Researcher: A leucine on a β-strand offers a hydrophobic foothold on our target, the 8-oxo-dGTP pyrophosphatase MutT from Rhodobacterales.

The target sequence is: MSLIKMKHPAFRLEGSRKRDVRTQFGALCFRVNEGRTQVLLITSRTSKRWIIPKGWPMARMTPAEAAATEAFEEGGVEGKTYNICLGLYSYTKLMGAREEDLPCAVSVFPVKVQKVHKDWPEAKERKRRWFTIKKAASLVREPELRKIIKNFDASLLKG

The starting minibinder is: RRRRRDDDDDDEEELLREMWNEIMELAAELFQSVENNKDASKKTKKKLKKKLEKKFEKIAKKYASVMGDDREAFDLTMERFLDYLQ

Predicted starting complex, target first:
Amino acid sequence: MSLIKMKHPAFRLEGSRKRDVRTQFGALCFRVNEGRTQVLLITSRTSKRWIIPKGWPMARMTPAEAAATEAFEEGGVEGKTYNICLGLYSYTKLMGAREEDLPCAVSVFPVKVQKVHKDWPEAKERKRRWFTIKKAASLVREPELRKIIKNFDASLLKG
Amino acid sequence: RRRRRDDDDDDEEELLREMWNEIMELAAELFQSVENNKDASKKTKKKLKKKLEKKFEKIAKKYASVMGDDREAFDLTMERFLDYLQ
């Protein structure tokens, strides 16, 4: 079954006087080789930093399903999804000179990778690479994401 | 999609999607609360934690009929949100 991606408006907490908070869903894509867990990172489009796949909410999808869709669109991987939030991290999205920077919260869900596609929607715009847990944690910039990666224990996930 | 179950299965899947989306809306509220209370006392953080627990309990009651196997994931998710407040 293929996931269907649909555009969604930004989530807003309250009216115009409060700062809007954007919520995204991120995928911690992992595989286990010989008892060792590796995670997939991709490069961001502009700054080329190592990040996890992430994106905005999608209509008619759970957050885990939305995270898995981004794993395919951005990282070219598919696998088993889990309705378990591994944690949250935040970052501030720089919007340019005419807009205020936007705080974003990312809820992280695991994806156990079963298939790695050679061609995928964003292949020309992003690099992807597998890293050990320790290396991946050292490469991401967000402190909370480092903790999520460092503390990830694939043995606690069934299947 | 190959074969589909009857209409009751579709209703349960939609309700579970609604539940998980309500939980993730709490993520935005939680983040905003943390941003607004960066220098908060232990007392204030305890109040925020209790408020968050109440919101999770309200969701659990609302979706009790369809929770089923998702209860463990629900509880773990709540624990992670509470950890973020610390």

How do they meet?

Modeller: Every structure and effect on binding here comes from a prediction, so treat each as a plausible guess and none as a measurement. That leucine, target Leu88, lies against Phe81 and Tyr84 of the binder's third helix. From the binder's first helix, Trp20 and Met24 cover target Pro63, while Phe31 and Gln32 reach target Val21. Each variant is compared with the parent, the best design so far.

Researcher: What happens with Asn21→Tyr and Asn36→Tyr in the binder's first helix, plus Asp70→Gln in the third?

Modeller: Predicted affinity rises sharply, and this becomes the parent. Asn21 only grazes target Met61 and Pro63, whereas Tyr21 rests against Phe25, Thr62 and Pro63 and hydrogen-bonds to the Met61 backbone. A ring with a hydroxyl plausibly suits that mix of hydrophobic surface and exposed backbone. Tyr36 finds no lasting contact, and Gln70 brushes target Asn83. The binder also shifts, so this variant cannot apportion the credit.

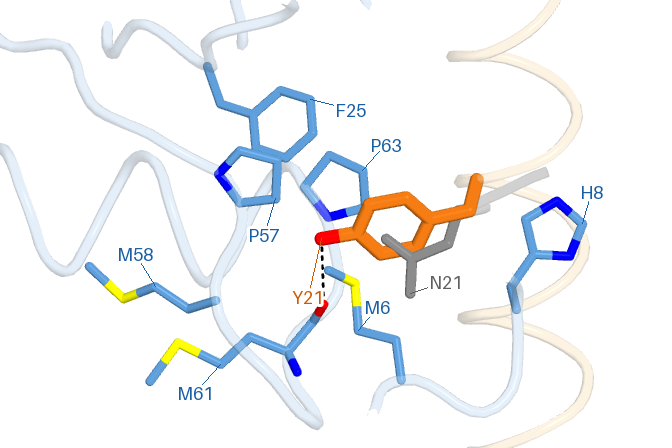
Asn21→Tyr, with the old side chain gray, the new one orange, and target residues including Phe25, Met61 and Pro63 blue. Throughout, dashed lines are the polar contacts of just the one model drawn; the description keeps to bonds found in a majority of the models.

Researcher: And Tyr21→Gly, Ala28→Tyr and Ala73→Val together?

Modeller: That variant is predicted to bind far worse, with no reliable placement on the target. Glycine removes the ring at 21, while larger side chains replace alanines beside target Thr23 and Ile84. Lost packing, crowding or both could be responsible.

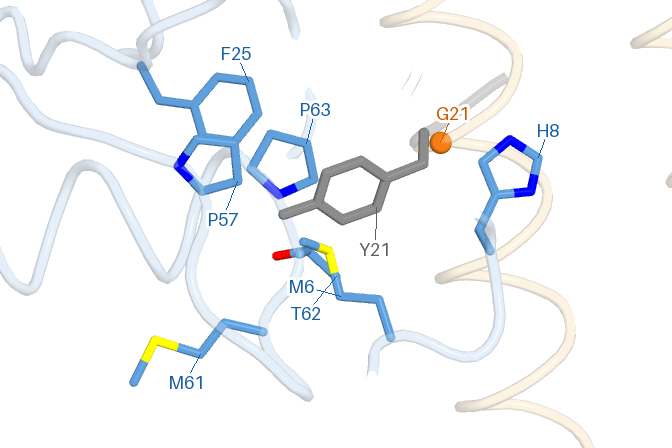
Tyr21→Gly, overlaid on the parent's pose near target Phe25, Met61 and Pro63.

Researcher: What about Tyr84→Leu, in the third helix?

Modeller: It comes out far behind in the prediction. Tyr84 lies across target Leu88 and Glu144, and with leucine the binder's position becomes uncertain. Hydrophobicity alone seems insufficient here; the ring's reach or its hydroxyl may matter.

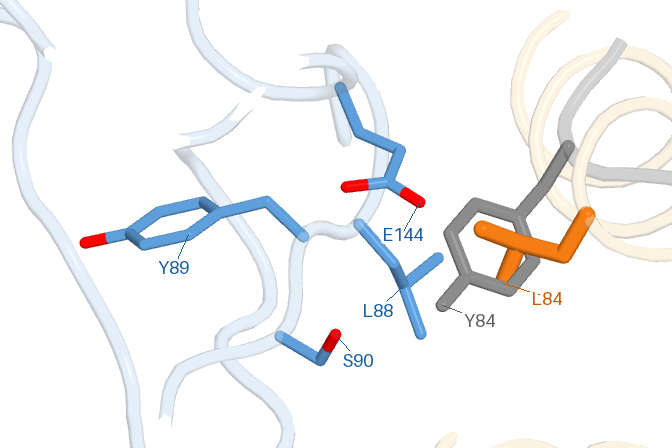
Tyr84→Leu beside target Leu88, Tyr89, Ser90 and Glu144.

Researcher: How do Tyr21→Met, Gln32→Lys and Gln70→Ile fare?

Modeller: Together they are predicted to impair binding severely, and no dependable complex emerges. They remove the hydrogen bond to target Met61, put a charge where Gln32 meets target Val21, and take away the amide near target Asn83. Any of these could contribute.

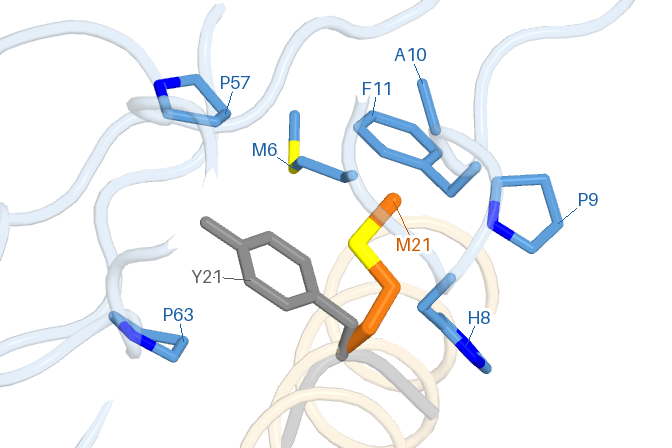
Tyr21→Met, superimposed on the parent's pose near target Phe11, Pro57 and Pro63.

Researcher: Suppose we combine Tyr21→Asn, Ala27→Tyr and Phe81→Trp.

Modeller: Predicted affinity falls steeply, and the binder sits differently. Asn21 hydrogen-bonds to target Thr23 and the Val21 backbone instead of occupying the tyrosine's patch. Tyr27 touches target Cys85 as well as alanine's partner, Leu88. Trp81 gives up Leu88 for target Leu86 and a hydrogen bond to the Cys85 backbone. New hydrogen bonds evidently need not make a better interface.

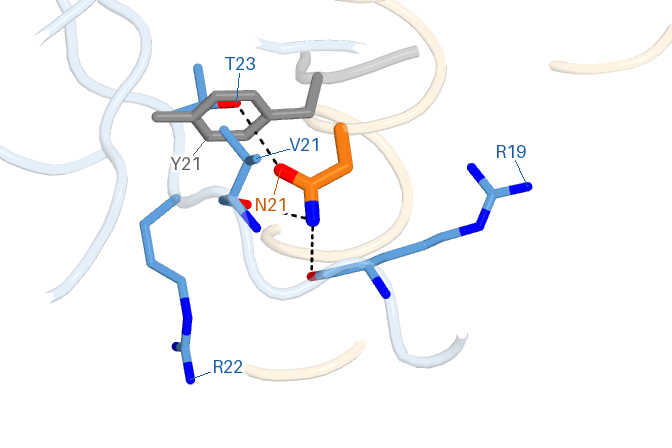
Tyr21→Asn, with the parent laid onto the new pose near target Val21 and Thr23.

Researcher: What does Phe81→Trp do alone?

Modeller: It is expected to make a much weaker binder. Phe81 fits against target Cys85 and Leu88, and the variant has no convincing docked position. The larger indole may be too bulky for that space.

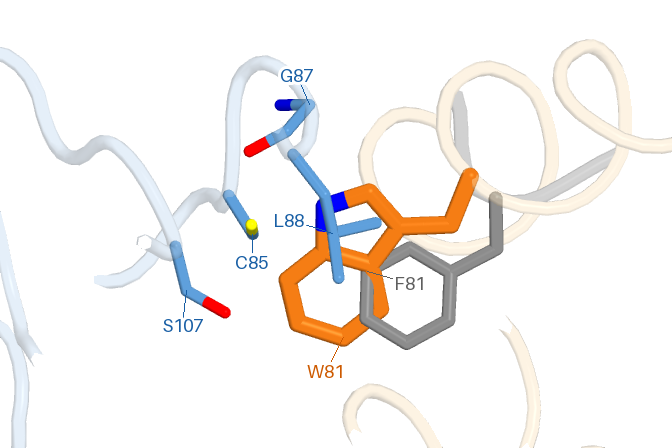
Phe81→Trp, placed in the parent's pose beside target Cys85, Gly87 and Leu88.

Researcher: And Leu30→Phe, in the first helix?

Modeller: This variant is predicted to bind much worse. Leu30 just skims target Leu88, and with phenylalanine the binder cannot be placed with confidence. A light contact apparently does not guarantee room for a rigid ring.

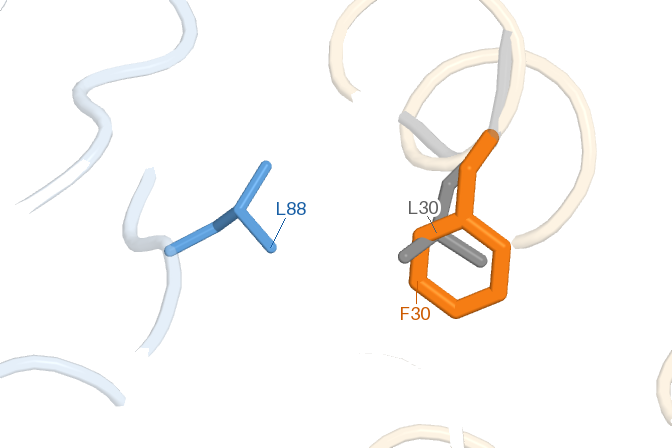
Leu30→Phe, overlaid on the parent's pose next to target Leu88.

Researcher: What about Glu18→Leu, earlier in that helix?

Modeller: Predicted affinity falls a long way. The binder shifts, but neither side chain holds a persistent contact with the target, so the contacts do not explain the loss.

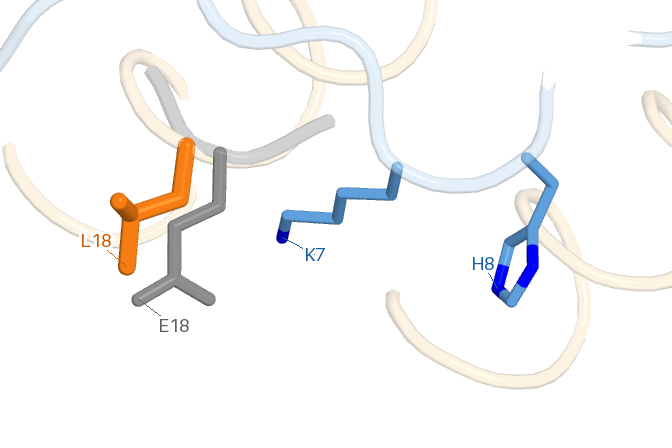
Glu18→Leu with target Lys7 and His8.

Researcher: How does Gln70→Asp, restoring the starting residue, compare?

Modeller: It comes out far behind in the prediction. The light touch on target Asn83 disappears, the binder moves, and its Glu25 loses contact with target Phe11. This isolates Gln70 as important in the parent. A longer, neutral side chain may suit this spot, though so faint a contact hardly explains so large an effect.

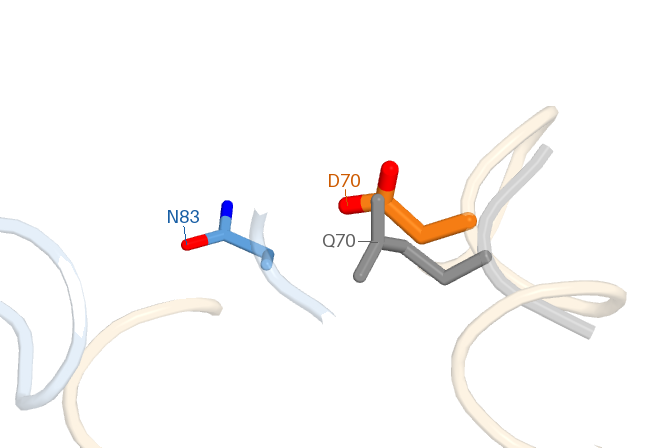
Gln70→Asp beside target Asn83.

Researcher: And the same substitution in the first helix, Gln32→Asp?

Modeller: It is predicted to impair binding greatly. Gln32 leans on target Val21, whereas the variant finds no trustworthy arrangement. Aspartate is shorter, charged and less favorable in a helix, which probably makes it a poor partner for that nonpolar surface.

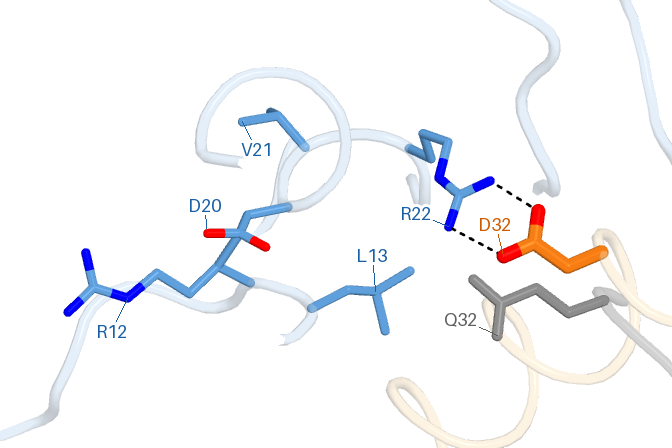
Gln32→Asp near target Leu13, Asp20 and Val21.

Researcher: What comes of Glu18→Lys, Tyr21→Glu and Phe81→Ala?

Modeller: The variant is expected to be a far weaker binder, and its placement is unresolved. Two rings go at once, one from target Phe25 and Pro63, the other from target Cys85 and Leu88. Lost packing is a reasonable explanation, but it cannot be separated from the charge reversal at 18.

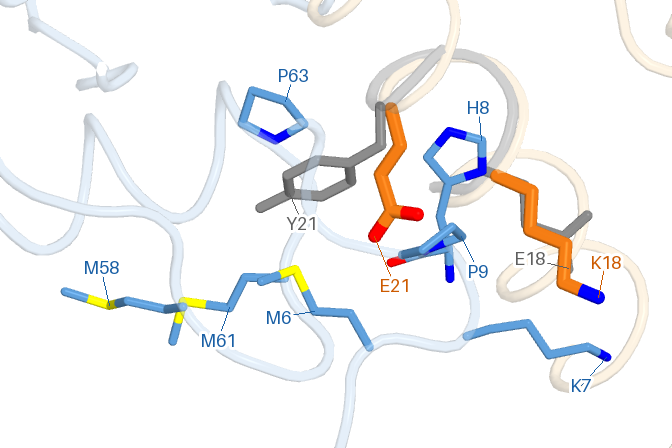
Tyr21→Glu and Glu18→Lys, set in the parent's pose near target His8, Met61 and Pro63.

Researcher: What about Ala73→Gly, in the third helix?

Modeller: It is predicted to improve binding and is carried forward into the new parent. Ala73 presses on target Ile84, while glycine only brushes Ile84 and Asn83. Elsewhere, binder Gln70 gains a hydrogen bond to target Asn83, and binder Gln32 gains one to the target's Arg19 backbone. Glycine usually costs helix stability, but removing the methyl may let the binder settle more favorably.

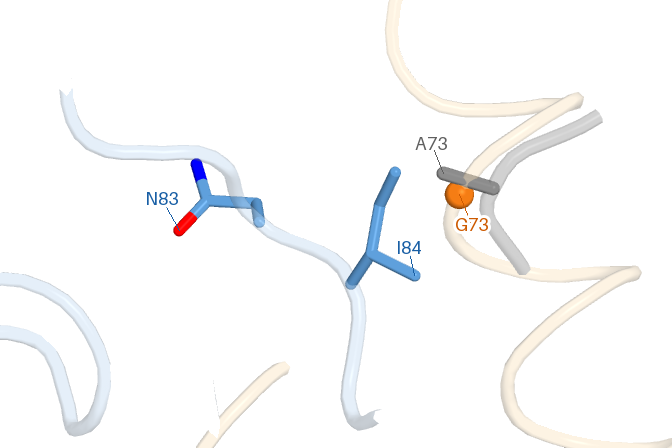
Ala73→Gly next to target Asn83 and Ile84.

Researcher: How does Glu35→Ala, in the first helix, fare?

Modeller: Predicted affinity is essentially unchanged, so the parent stays. Glu35 has only glancing contact with target Arg17 and Arg19, and alanine has none that lasts. The hydrogen bond from binder Gln32 to target Arg19 also goes, suggesting that neither it nor the glutamate contributes much.

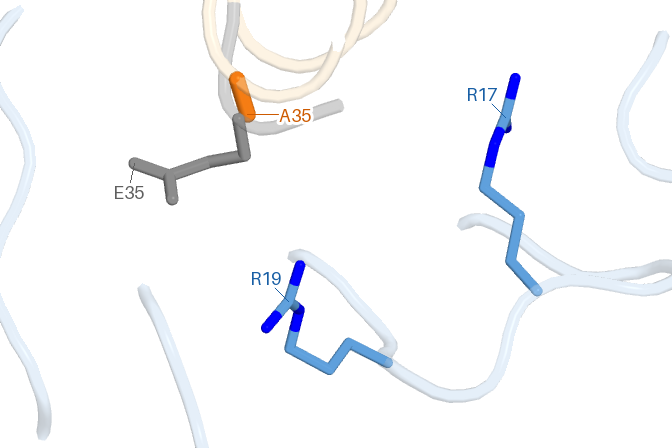
Glu35→Ala with target Arg17 and Arg19.

Researcher: And Gln32→Val, Gly73→Ser and Leu76→Gln?

Modeller: That combination is predicted to bind far worse. Val32 keeps target Val21 and adds Leu13, but loses the hydrogen bond to Arg19. Ser73 and Gln76 both put polar groups against target Ile84, which probably prefers the parent's leucine. Binder Ala27 also loses target Leu88, and Gln70 loses its hydrogen bond to target Asn83. No single mutation can be blamed.

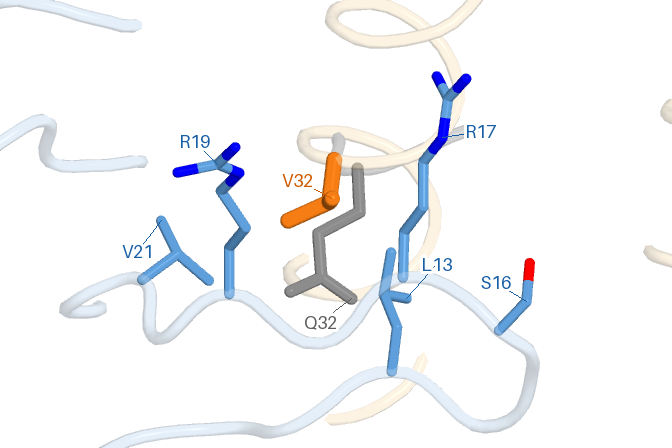
Gln32→Val among target Leu13, Arg19 and Val21.

Researcher: What about Glu29→Asp, Ser33→Ala and Tyr36→Phe, all in the first helix?

Modeller: They come out about level in the prediction and are not kept. Position 29 trades target Leu13 for Phe11, Ala33 picks up Leu13 where serine had no steady partner, and the ring at 36 moves from target Arg17 to Ser16 and Lys18. This target loop seems to accept several arrangements, although gains and losses could be cancelling.

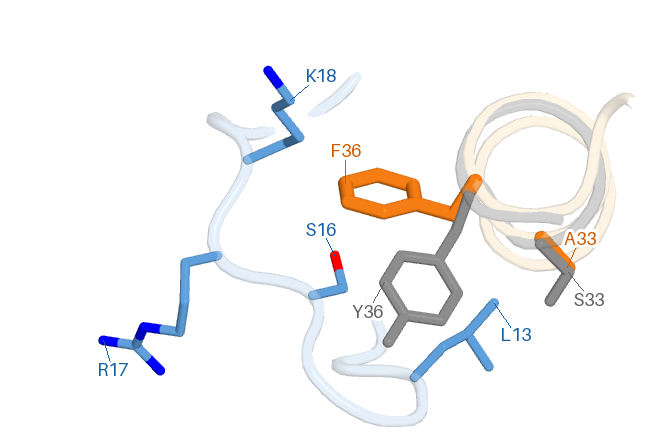
Tyr36→Phe and Ser33→Ala near target Leu13, Ser16, Arg17 and Lys18.

Researcher: What does Thr77→Leu do in the third helix?

Modeller: Predicted affinity falls sharply, with no well-defined complex. Thr77 both nestles against target Cys85 and hydrogen-bonds to its backbone. Leucine lacks the hydroxyl and takes more room, either of which could spoil that fit.

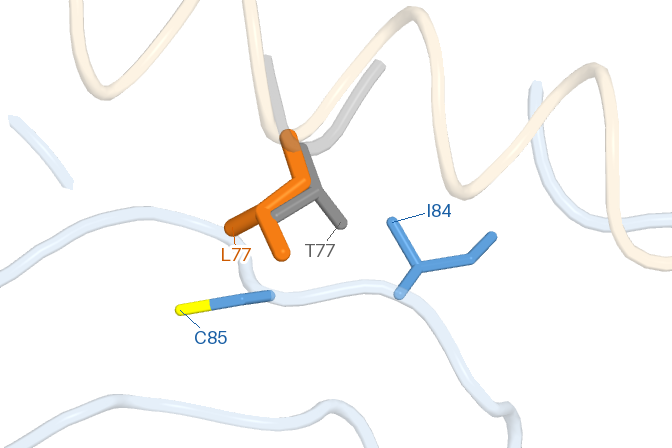
Thr77→Leu, superimposed on the parent's pose beside target Ile84 and Cys85.

Researcher: And Tyr21→Ser with Arg80→Val and Tyr84→Arg?

Modeller: This is expected to be a much weaker binder, and where it docks is unclear. Serine is too small to cover target Phe25, Pro57 and Pro63 as Tyr21 does. Valine may fall short of Arg80's partner, target Leu86, and arginine replaces the ring on target Leu88 and Glu144. Their individual costs are unknown.

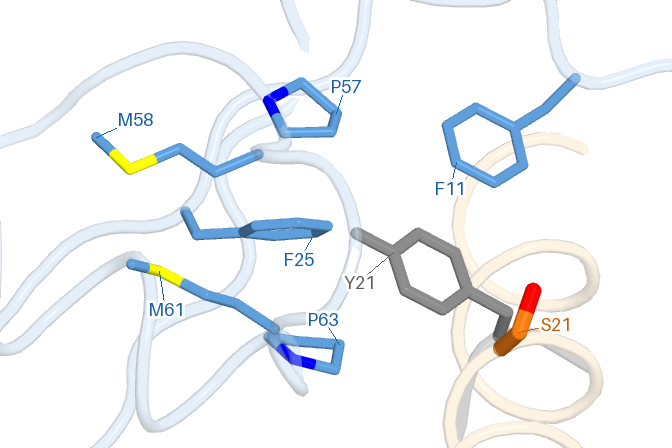
Tyr21→Ser, overlaid on the parent's pose near target Phe25, Pro57 and Pro63.

Researcher: Which design is best overall?

Modeller: The one carrying Asn21→Tyr, Asn36→Tyr, Asp70→Gln and Ala73→Gly. It is predicted to bind far better than the start, with a confidently modelled interface.

Its sequence is: RRRRRDDDDDDEEELLREMWYEIMELAAELFQSVEYNKDASKKTKKKLKKKLEKKFEKIAKKYASVMGDQREGFDLTMERFLDYLQ

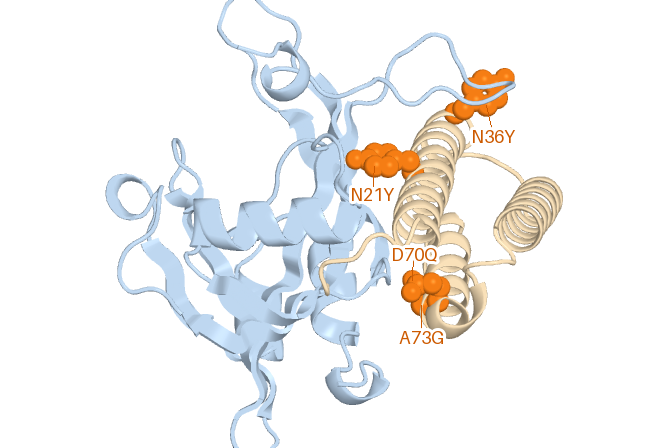
The final complex, with the target pale blue, the binder pale orange and side chains that differ from the start as orange spheres.

Researcher: So what does this target want from a binder?

Modeller: The predictions favor two helices laying mostly hydrophobic side chains across it. On the first, Trp20, Tyr21 and Met24 cover the target's Phe25, Pro63 and Phe109 patch, while Phe31 and Gln32 hold target Val21. Tyrosine looks well suited to 21, offering both packing and a hydrogen bond to the backbone, though it never changes alone. On the third helix, the predictions favor a neutral amide at 70 by target Asn83, glycine at 73 by Ile84, a small hydroxyl-bearing residue at 77 on Cys85, and Phe81 and Tyr84 around Leu88.

They disfavor extra bulk at binder positions 30, 77 and 81, aspartate at 32 or 70, and leucine at 84 or, for unclear reasons, at 18. Binder positions 29, 33, 35 and 36, beside the target loop, appear the most tolerant of modest changes.